# Nanobody mutations against a DUF1292 protein

The target is a DUF1292 domain-containing protein from Bacillales, possibly a single domain of it.

Target sequence: MNETYRETSGLTEAFGPDLILEDERGHEEHYRVVTEMEIDQQHYAVLRLHGDPDEEAFLFRVVPDGDGFIVEDVEDDDEWERAAEVYRQIVCRH

Its site combines an acidic loop (D54, E55, E56), a hydrophobic patch (V46, A57, F58, L59, W80, A84, Y87) and a second acidic stretch (E75, D77, D78, E81), with R88 and V91 alongside. The binder is a 124-residue nanobody that engages mainly through CDR3.

Starting nanobody: QVQLVESGGSLVQPGGSLRLSCAASGRTSILLAMGWFRQAPGKEREFVAAIRLKSGSTNYADSAKGRFTLSRDNTKNTVYLQMNSLKPDDTAVYYCAAIELIPKNWRPEFFAYWGQGTQVTVSS

The two are predicted to dock like this:
């Protein structure tokens, strides 16, 4: 196991653990940051939709955009799998 | 930290039915999805069915639709795959799998936890 990753807190420190993001229809959705991490200088976050009875957790790429950020889907399967494995290692430690 | 144990695999005649079970133990509260995959001799492991553990929402492979039903019993940390109208093509080792994220799609490489498999054989 020779992965270059670290647990981070950049989004949480800058904006708090509760984020308001816009979905594809322009509606505001309230997310809670579950975990942040950096893998090979690329930033990722696992977010939970606030108030969702399913309490489902989703993995996104985080990209700087001016003074803020953009949350992007991870469309590449290998990238998603790698990031999910890192998240799993973090979760299993706790 | 999560162990999955399948049961229920058997030899059955074409047109028959079979119910597979998968019991999860250990740190099961972290799980968000569970499902079934299968692997026939000489073939790659393929998706059969999955369920989101909190909502109960299900997804099925085309080969399973209309014949297989996936359900859950969260009080027993167990999921069930009811297989009806079985065909020889359903012969495979069936694997239970689970994950602590909602995966982007139902591919085996996205699942973190795996059972040891249970053999289903459909033959006359």
């Amino acid at each position: 196991m020779n992965e270059t990753y670290r647990e981070t807190s950049g989004l949480t420190e800058a904006f708090g653990p509760d984020l308001i993001l816009e979905d594809e229809r322009g509606h505001e959705e309230h997310y809670r940051v579950v975990t942040e991490m950096e893998i090979d200088q690329q930033h990722y976050a696992v977010l939970r939709l606030h108030g969702d009875p399913d309490e489902e957790a989703f993995l996104f790429r985080v990209v700087p955009d001016g003074d803020g950020f953009i949350v992007e889907d991870v469309e590449d399967d290998d990238e998603w799998e790698r990031a999910a494995e890192v998240y799993r290692q973090i979760v299993c430690r706790h | 930290q999560v162990q999955l144990v399948e049961s229920g695999g058997s030899l059955v005649q074409p047109g028959g039915s079979l119910r597979l079970s998968c019991a999860a133990s250990g740190r099961t509260s972290i799980l968000l999805a569970m499902g079934w995959f299968r692997q026939a001799p000489g073939k790659e492991r393929e998706f059969v069915a999955a369920i989101r553990l909190k909502s109960g929402s299900t997804n099925y492979a085309d080969s399973a639709k209309g014949r297989f039903t996936l359900s859950r019993d969260n009080t027993k940390n167990t999921v069930y795959l009811q297989m009806n109208s079985l065909k020889p093509d359903d012969t495979a080792v069936y694997y239970c799998a689970a994950i602590e994220l909602i995966p982007k799609n139902w591919r085996p490489e996205f699942f973190a936890y795996w059972g040891q498999g249970t053999q289903v054989t459909v033959s006359s």

Numbering is sequential along each chain, not by an antibody scheme. Mutations always belong to the binder, and the parent sequence is the best design so far. All structures and binding effects here come from computation, not measurement.

## 1. Positions 100, 103 and 109

If E100->D, P103->R and E109->R are introduced, the predicted verdict is a large improvement. Binder R103 keeps proline's contact with target W80, adding hydrogen bonds to the V74 and E75 backbone and a salt bridge to D77. Binder R109 replaces an acid facing target E81 and pairs with D77, D78 and E81. Binder D100 retains the bridge to target R88. Better charge matching probably explains the shared gain, and all three mutations carry forward.

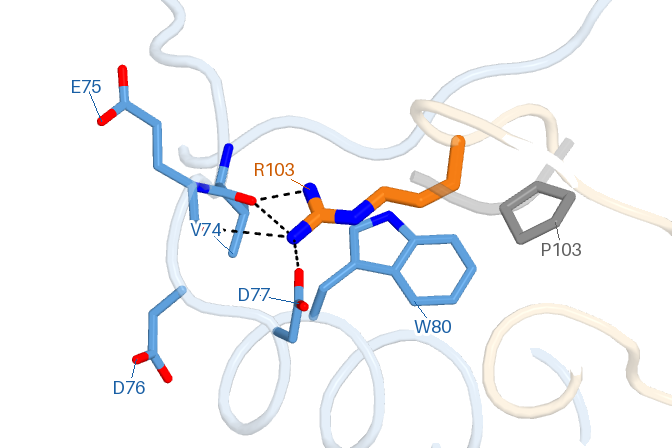
P103->R near target V74, E75, D77 and W80, with the old side chain gray, the new one orange and target residues blue. Each close-up shows one of several predicted models, with close polar atoms joined by dashes; the text goes by what most predictions agree on, which may be fewer bonds.

## 2. Positions 32, 54 and 110

Carrying L32->F, K54->Y and F110->L, the binder is predicted to fall far short of the parent sequence. No reliable pose emerges. Giving up binder K54's salt bridge to target E55 may contribute, as may disturbed packing at target A57 and W80.

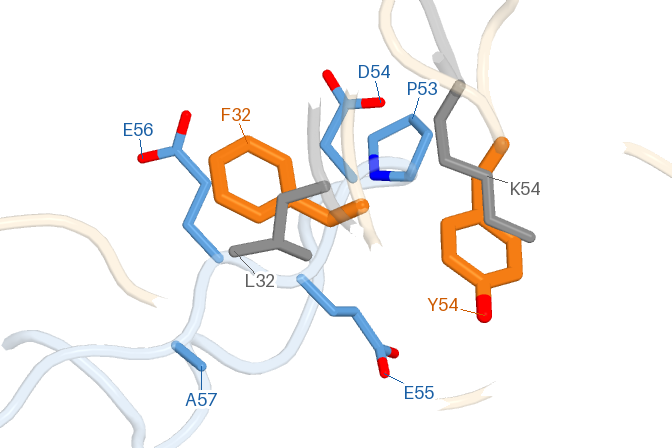
L32->F and K54->Y beside target P53 through A57.

## 3. Positions 102 and 109

When you put I102->V and R109->S into the binder, predicted affinity falls sharply. Valine preserves isoleucine's contacts, including the backbone hydrogen bond to target A57. Serine hydrogen-bonds to target E81 but cannot replace arginine's salt bridges, the likelier cause of the loss.

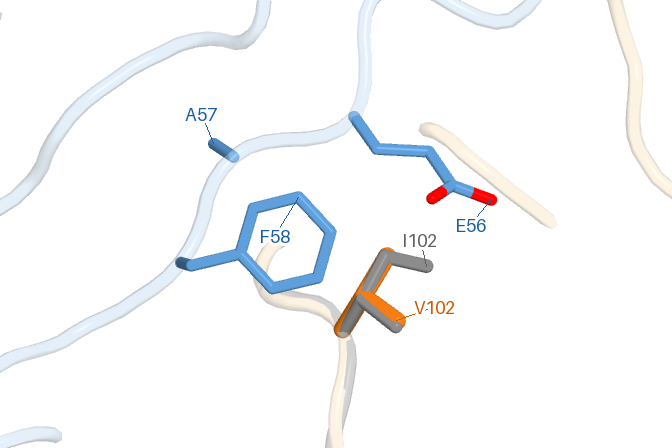
I102->V against target E56, A57 and F58.

## 4. Positions 103 and 112

With R103->M and A112->D, the modelled hold on the target loosens greatly, and the binder's placement becomes uncertain. Methionine lacks the charged group that paired with target D77. Aspartate puts a charge where alanine rested against target R88. Either could matter.

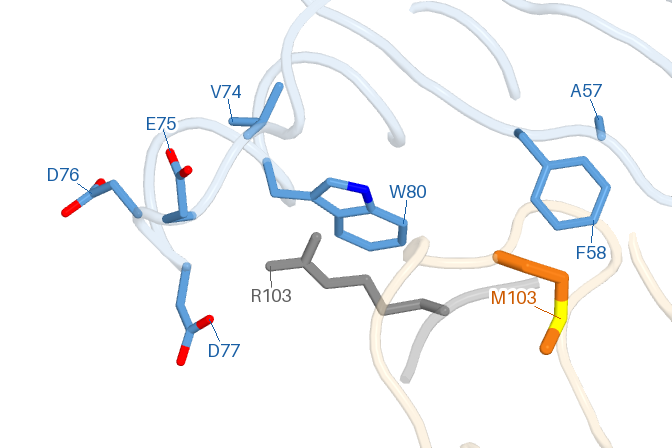
R103->M near target V74, E75, D77 and W80.

## 5. Positions 101 and 109

The variant with L101->P and R109->K shows a large computed loss in affinity, without a dependable pose. Binder L101 fills the target's hydrophobic patch, which proline probably cannot do. Lysine keeps the positive charge but offers fewer hydrogen-bond donors than arginine.

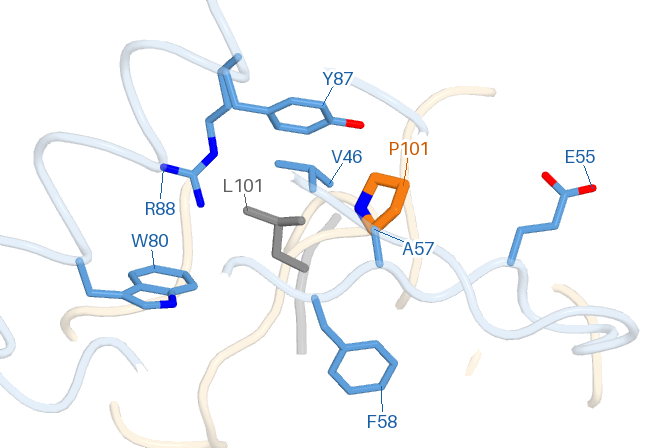
L101->P near target V46, A57, W80 and Y87.

## 6. Positions 107 and 112

Combining R107->Y and A112->V is predicted to strongly disfavor complex formation. Tyrosine gives up a salt bridge to target D77, and valine adds branching beside target R88. The added bulk may fit poorly, but the pose is too uncertain to tell.

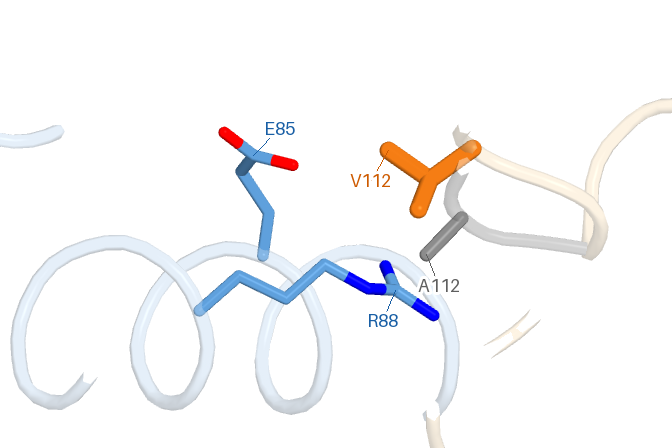
A112->V near target E85 and R88.

## 7. Positions 27, 55 and 104

If R27->Y, S55->Y and K104->Y are introduced, the predicted verdict is impairment. Binder Y27 and Y55 trade hydrogen bonds to target V91 and D54, respectively, for packing. Binder Y104 only grazes target E75 and D77, which lysine held through a hydrogen bond and a salt bridge. Aromatic contact seems a poor substitute here.

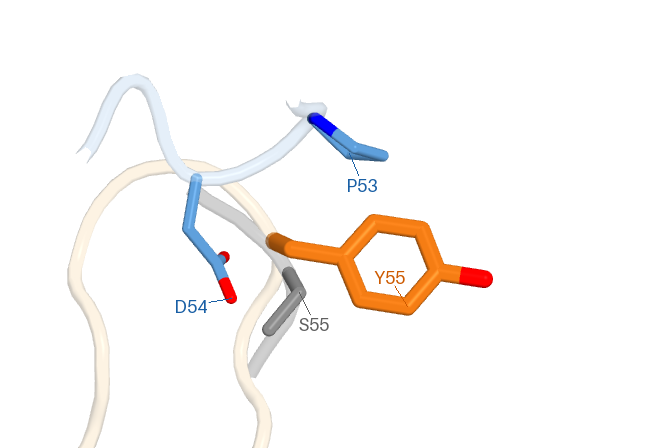
S55->Y beside target P53 and D54.

## 8. Positions 55, 101 and 109

With S55->F, L101->I and R109->K, the binder is expected to badly underperform the parent sequence. It finds no convincing pose. Phenylalanine lacks the hydroxyl that bonded to target D54, and the two conservative swaps may fit the hydrophobic patch and acidic helix less well.

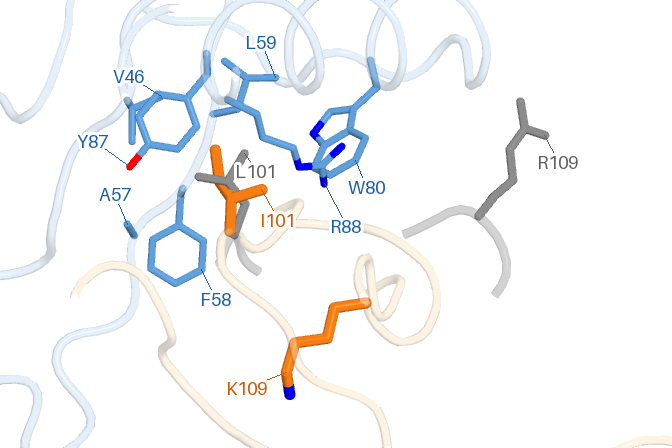
L101->I and R109->K, with target V46, A57, W80 and Y87.

## 9. Positions 54, 103 and 110

When you introduce K54->G, R103->P and F110->Y, computed affinity drops steeply. Glycine loses the salt bridge to target E55. Proline loses arginine's bonds to target V74, E75 and D77 and hardly reaches W80. Tyrosine's new hydrogen bond to target D77 apparently cannot compensate.

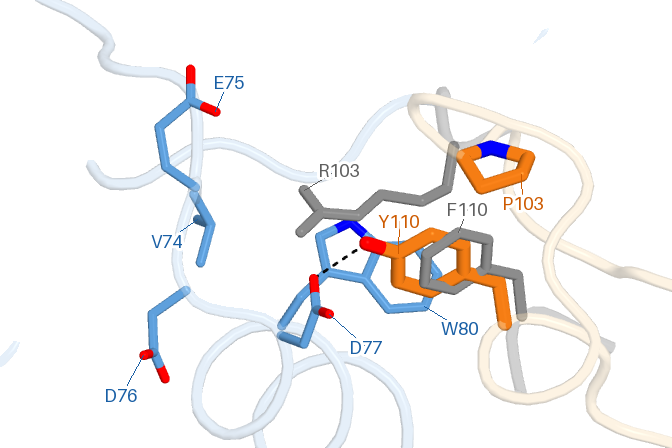
R103->P and F110->Y near target E75, D77 and W80.

## 10. Positions 27, 52 and 102

With R27->F, R52->N and I102->F, the predicted grip loosens considerably. Binder F27 lets go of target V91, and N52 forfeits the salt bridge to target E56. Binder F102 keeps isoleucine's contacts, but K104 shifts from target E75 and D77 toward E29 and F58. Both the lost contacts and this rearrangement may contribute.

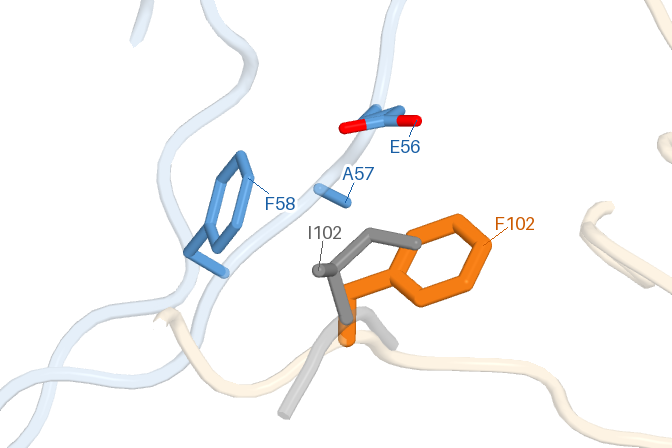
I102->F against target E56, A57 and F58.

## 11. Positions 32, 54 and 101

The variant with L32->W, K54->R and L101->F shows a large predicted loss in affinity and no trustworthy pose. The charge facing target E55 is preserved, so suspicion falls on the bulky rings replacing leucines on either side of target A57.

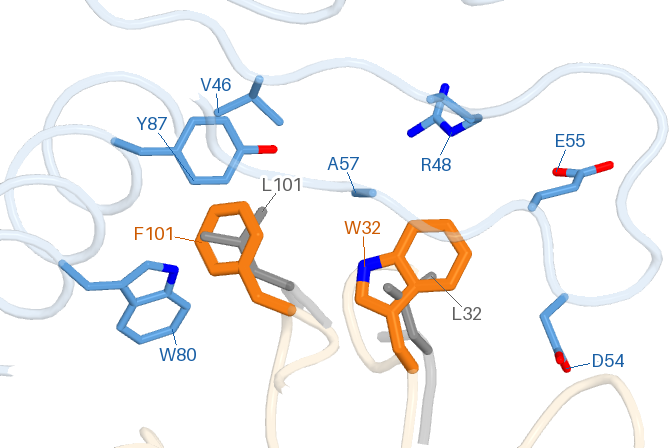
L101->F and L32->W near target V46, E55, A57, W80 and Y87.

## 12. Positions 55 and 112

Pairing S55->I with A112->V is expected to heavily disfavor complex formation, and the pose is unresolved. Both mutations enlarge small residues, plausibly crowding target D54 and R88. Isoleucine also removes serine's hydroxyl.

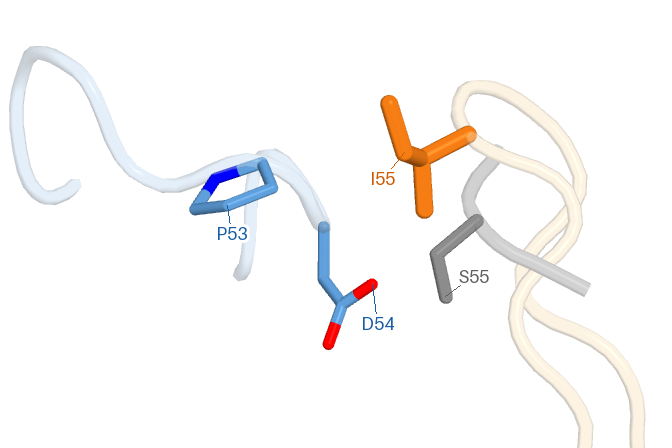
S55->I beside target P53 and D54.

## 13. Positions 99 and 102

If I99->L and I102->M are introduced, the predicted verdict is improvement. Binder position 99 makes no lasting target contact either way. Methionine keeps the packing on target E56 and F58 and the backbone bond to A57. Binder K104 gains a salt bridge to target E75, while L101 leaves target L59. These small shifts do not clearly explain the gain. Both mutations join the parent sequence.

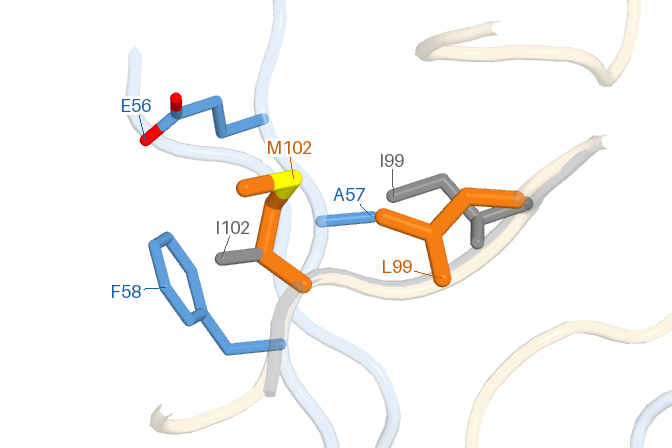
I102->M and I99->L, with target E56, A57 and F58.

## 14. Positions 104 and 110

Given K104->G and F110->K, the binder is predicted to trail the parent sequence by a wide margin. Glycine abandons the salt bridges to target E75 and D77. Lysine loses phenylalanine's packing on target D77 and W80 and finds no stable partner, suggesting that positive charge helps only where well placed.

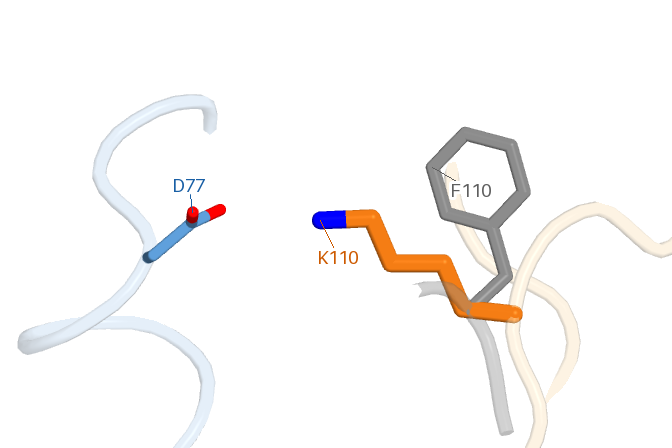
F110->K near target D77, with the old binder superimposed on the new pose.

## 15. Positions 107 and 113

When you put R107->Q and Y113->Q into the binder, predicted affinity rises. Neither glutamine consistently touches the target, and binder R107's salt bridge to target D77 disappears, as does K104's to target E75. Binder I30 newly packs on target V91, but the contacts leave the gain largely unexplained. Both mutations carry forward.

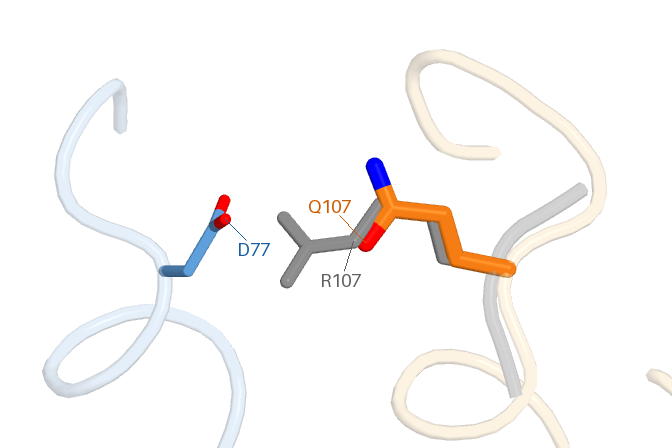
R107->Q near target D77.

## 16. Positions 32, 52 and 101

With L32->R, R52->G and L101->I, the modelled hold weakens greatly. Binder R32 hydrogen-bonds to the target's E55 backbone but sits near target R48, a like charge. Glycine loses the salt bridges to target D54 and E56. Isoleucine shifts from target V46 and A57 toward F58 and L59. Repulsion, lost contact and altered fit may all contribute.

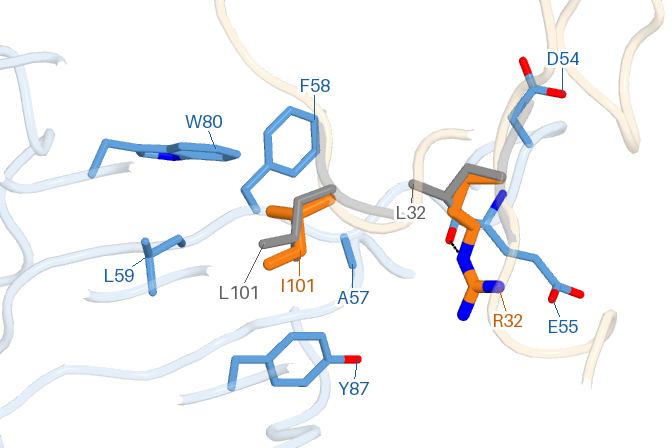
L101->I and L32->R near target E55, A57, F58, L59 and W80.

## 17. Positions 30, 32 and 52

The variant with I30->P, L32->P and R52->F shows about the same predicted affinity, so the parent sequence stays. The prolines give up packing on target V91, E56 and A57 and only brush the acidic loop. Phenylalanine lies against target D54 and E56 without salt bridges, suggesting that packing can stand in for charge here.

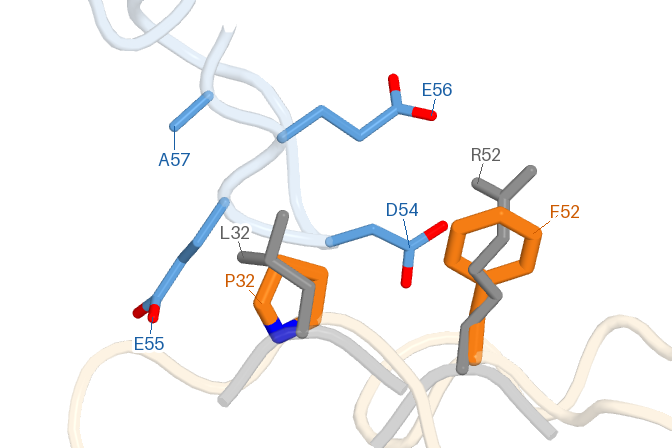
R52->F and L32->P beside target D54 through A57.

## What the predictions favor

The best design comes from variant 15 and carries I99->L, E100->D, I102->M, P103->R, R107->Q, E109->R and Y113->Q. It is predicted to bind far better than the start, with a confidently modelled interface.

Final nanobody: QVQLVESGGSLVQPGGSLRLSCAASGRTSILLAMGWFRQAPGKEREFVAAIRLKSGSTNYADSAKGRFTLSRDNTKNTVYLQMNSLKPDDTAVYYCAALDLMRKNWQPRFFAQWGQGTQVTVSS

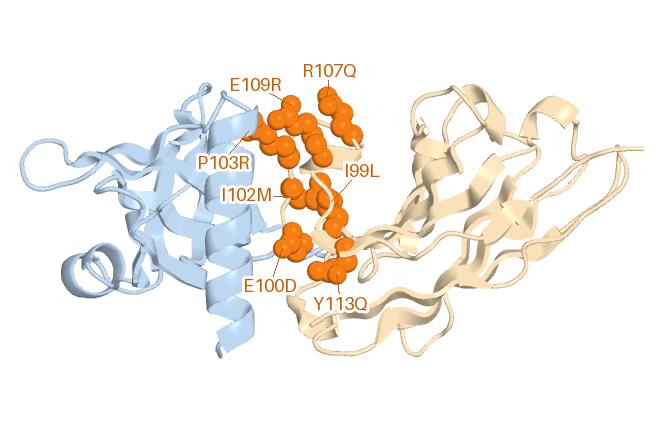
The final complex, with the target pale blue, the binder pale orange and mutated side chains as orange spheres.

Because mutations are tested in groups, preferences at single positions remain inferences. The predictions favor binder L101 in the hydrophobic patch, M102 along the target strand at A57 and F58, and F110 against target W80. Binder R103, K104 and R109 supply positive charge to the acidic stretch from target E75 to E81, while D100 pairs with target R88. At the edges, they favor small residues at binder 55 and 112, with R27 and K54 retained.

Changes to avoid include replacing binder L101, R103, K104 or R109, even conservatively, enlarging positions 32, 55 or 112, and shrinking position 52. The salt bridges from binder 52 and 107 appear dispensable, so this target seems to reward well-placed charges around a closely fitted hydrophobic core.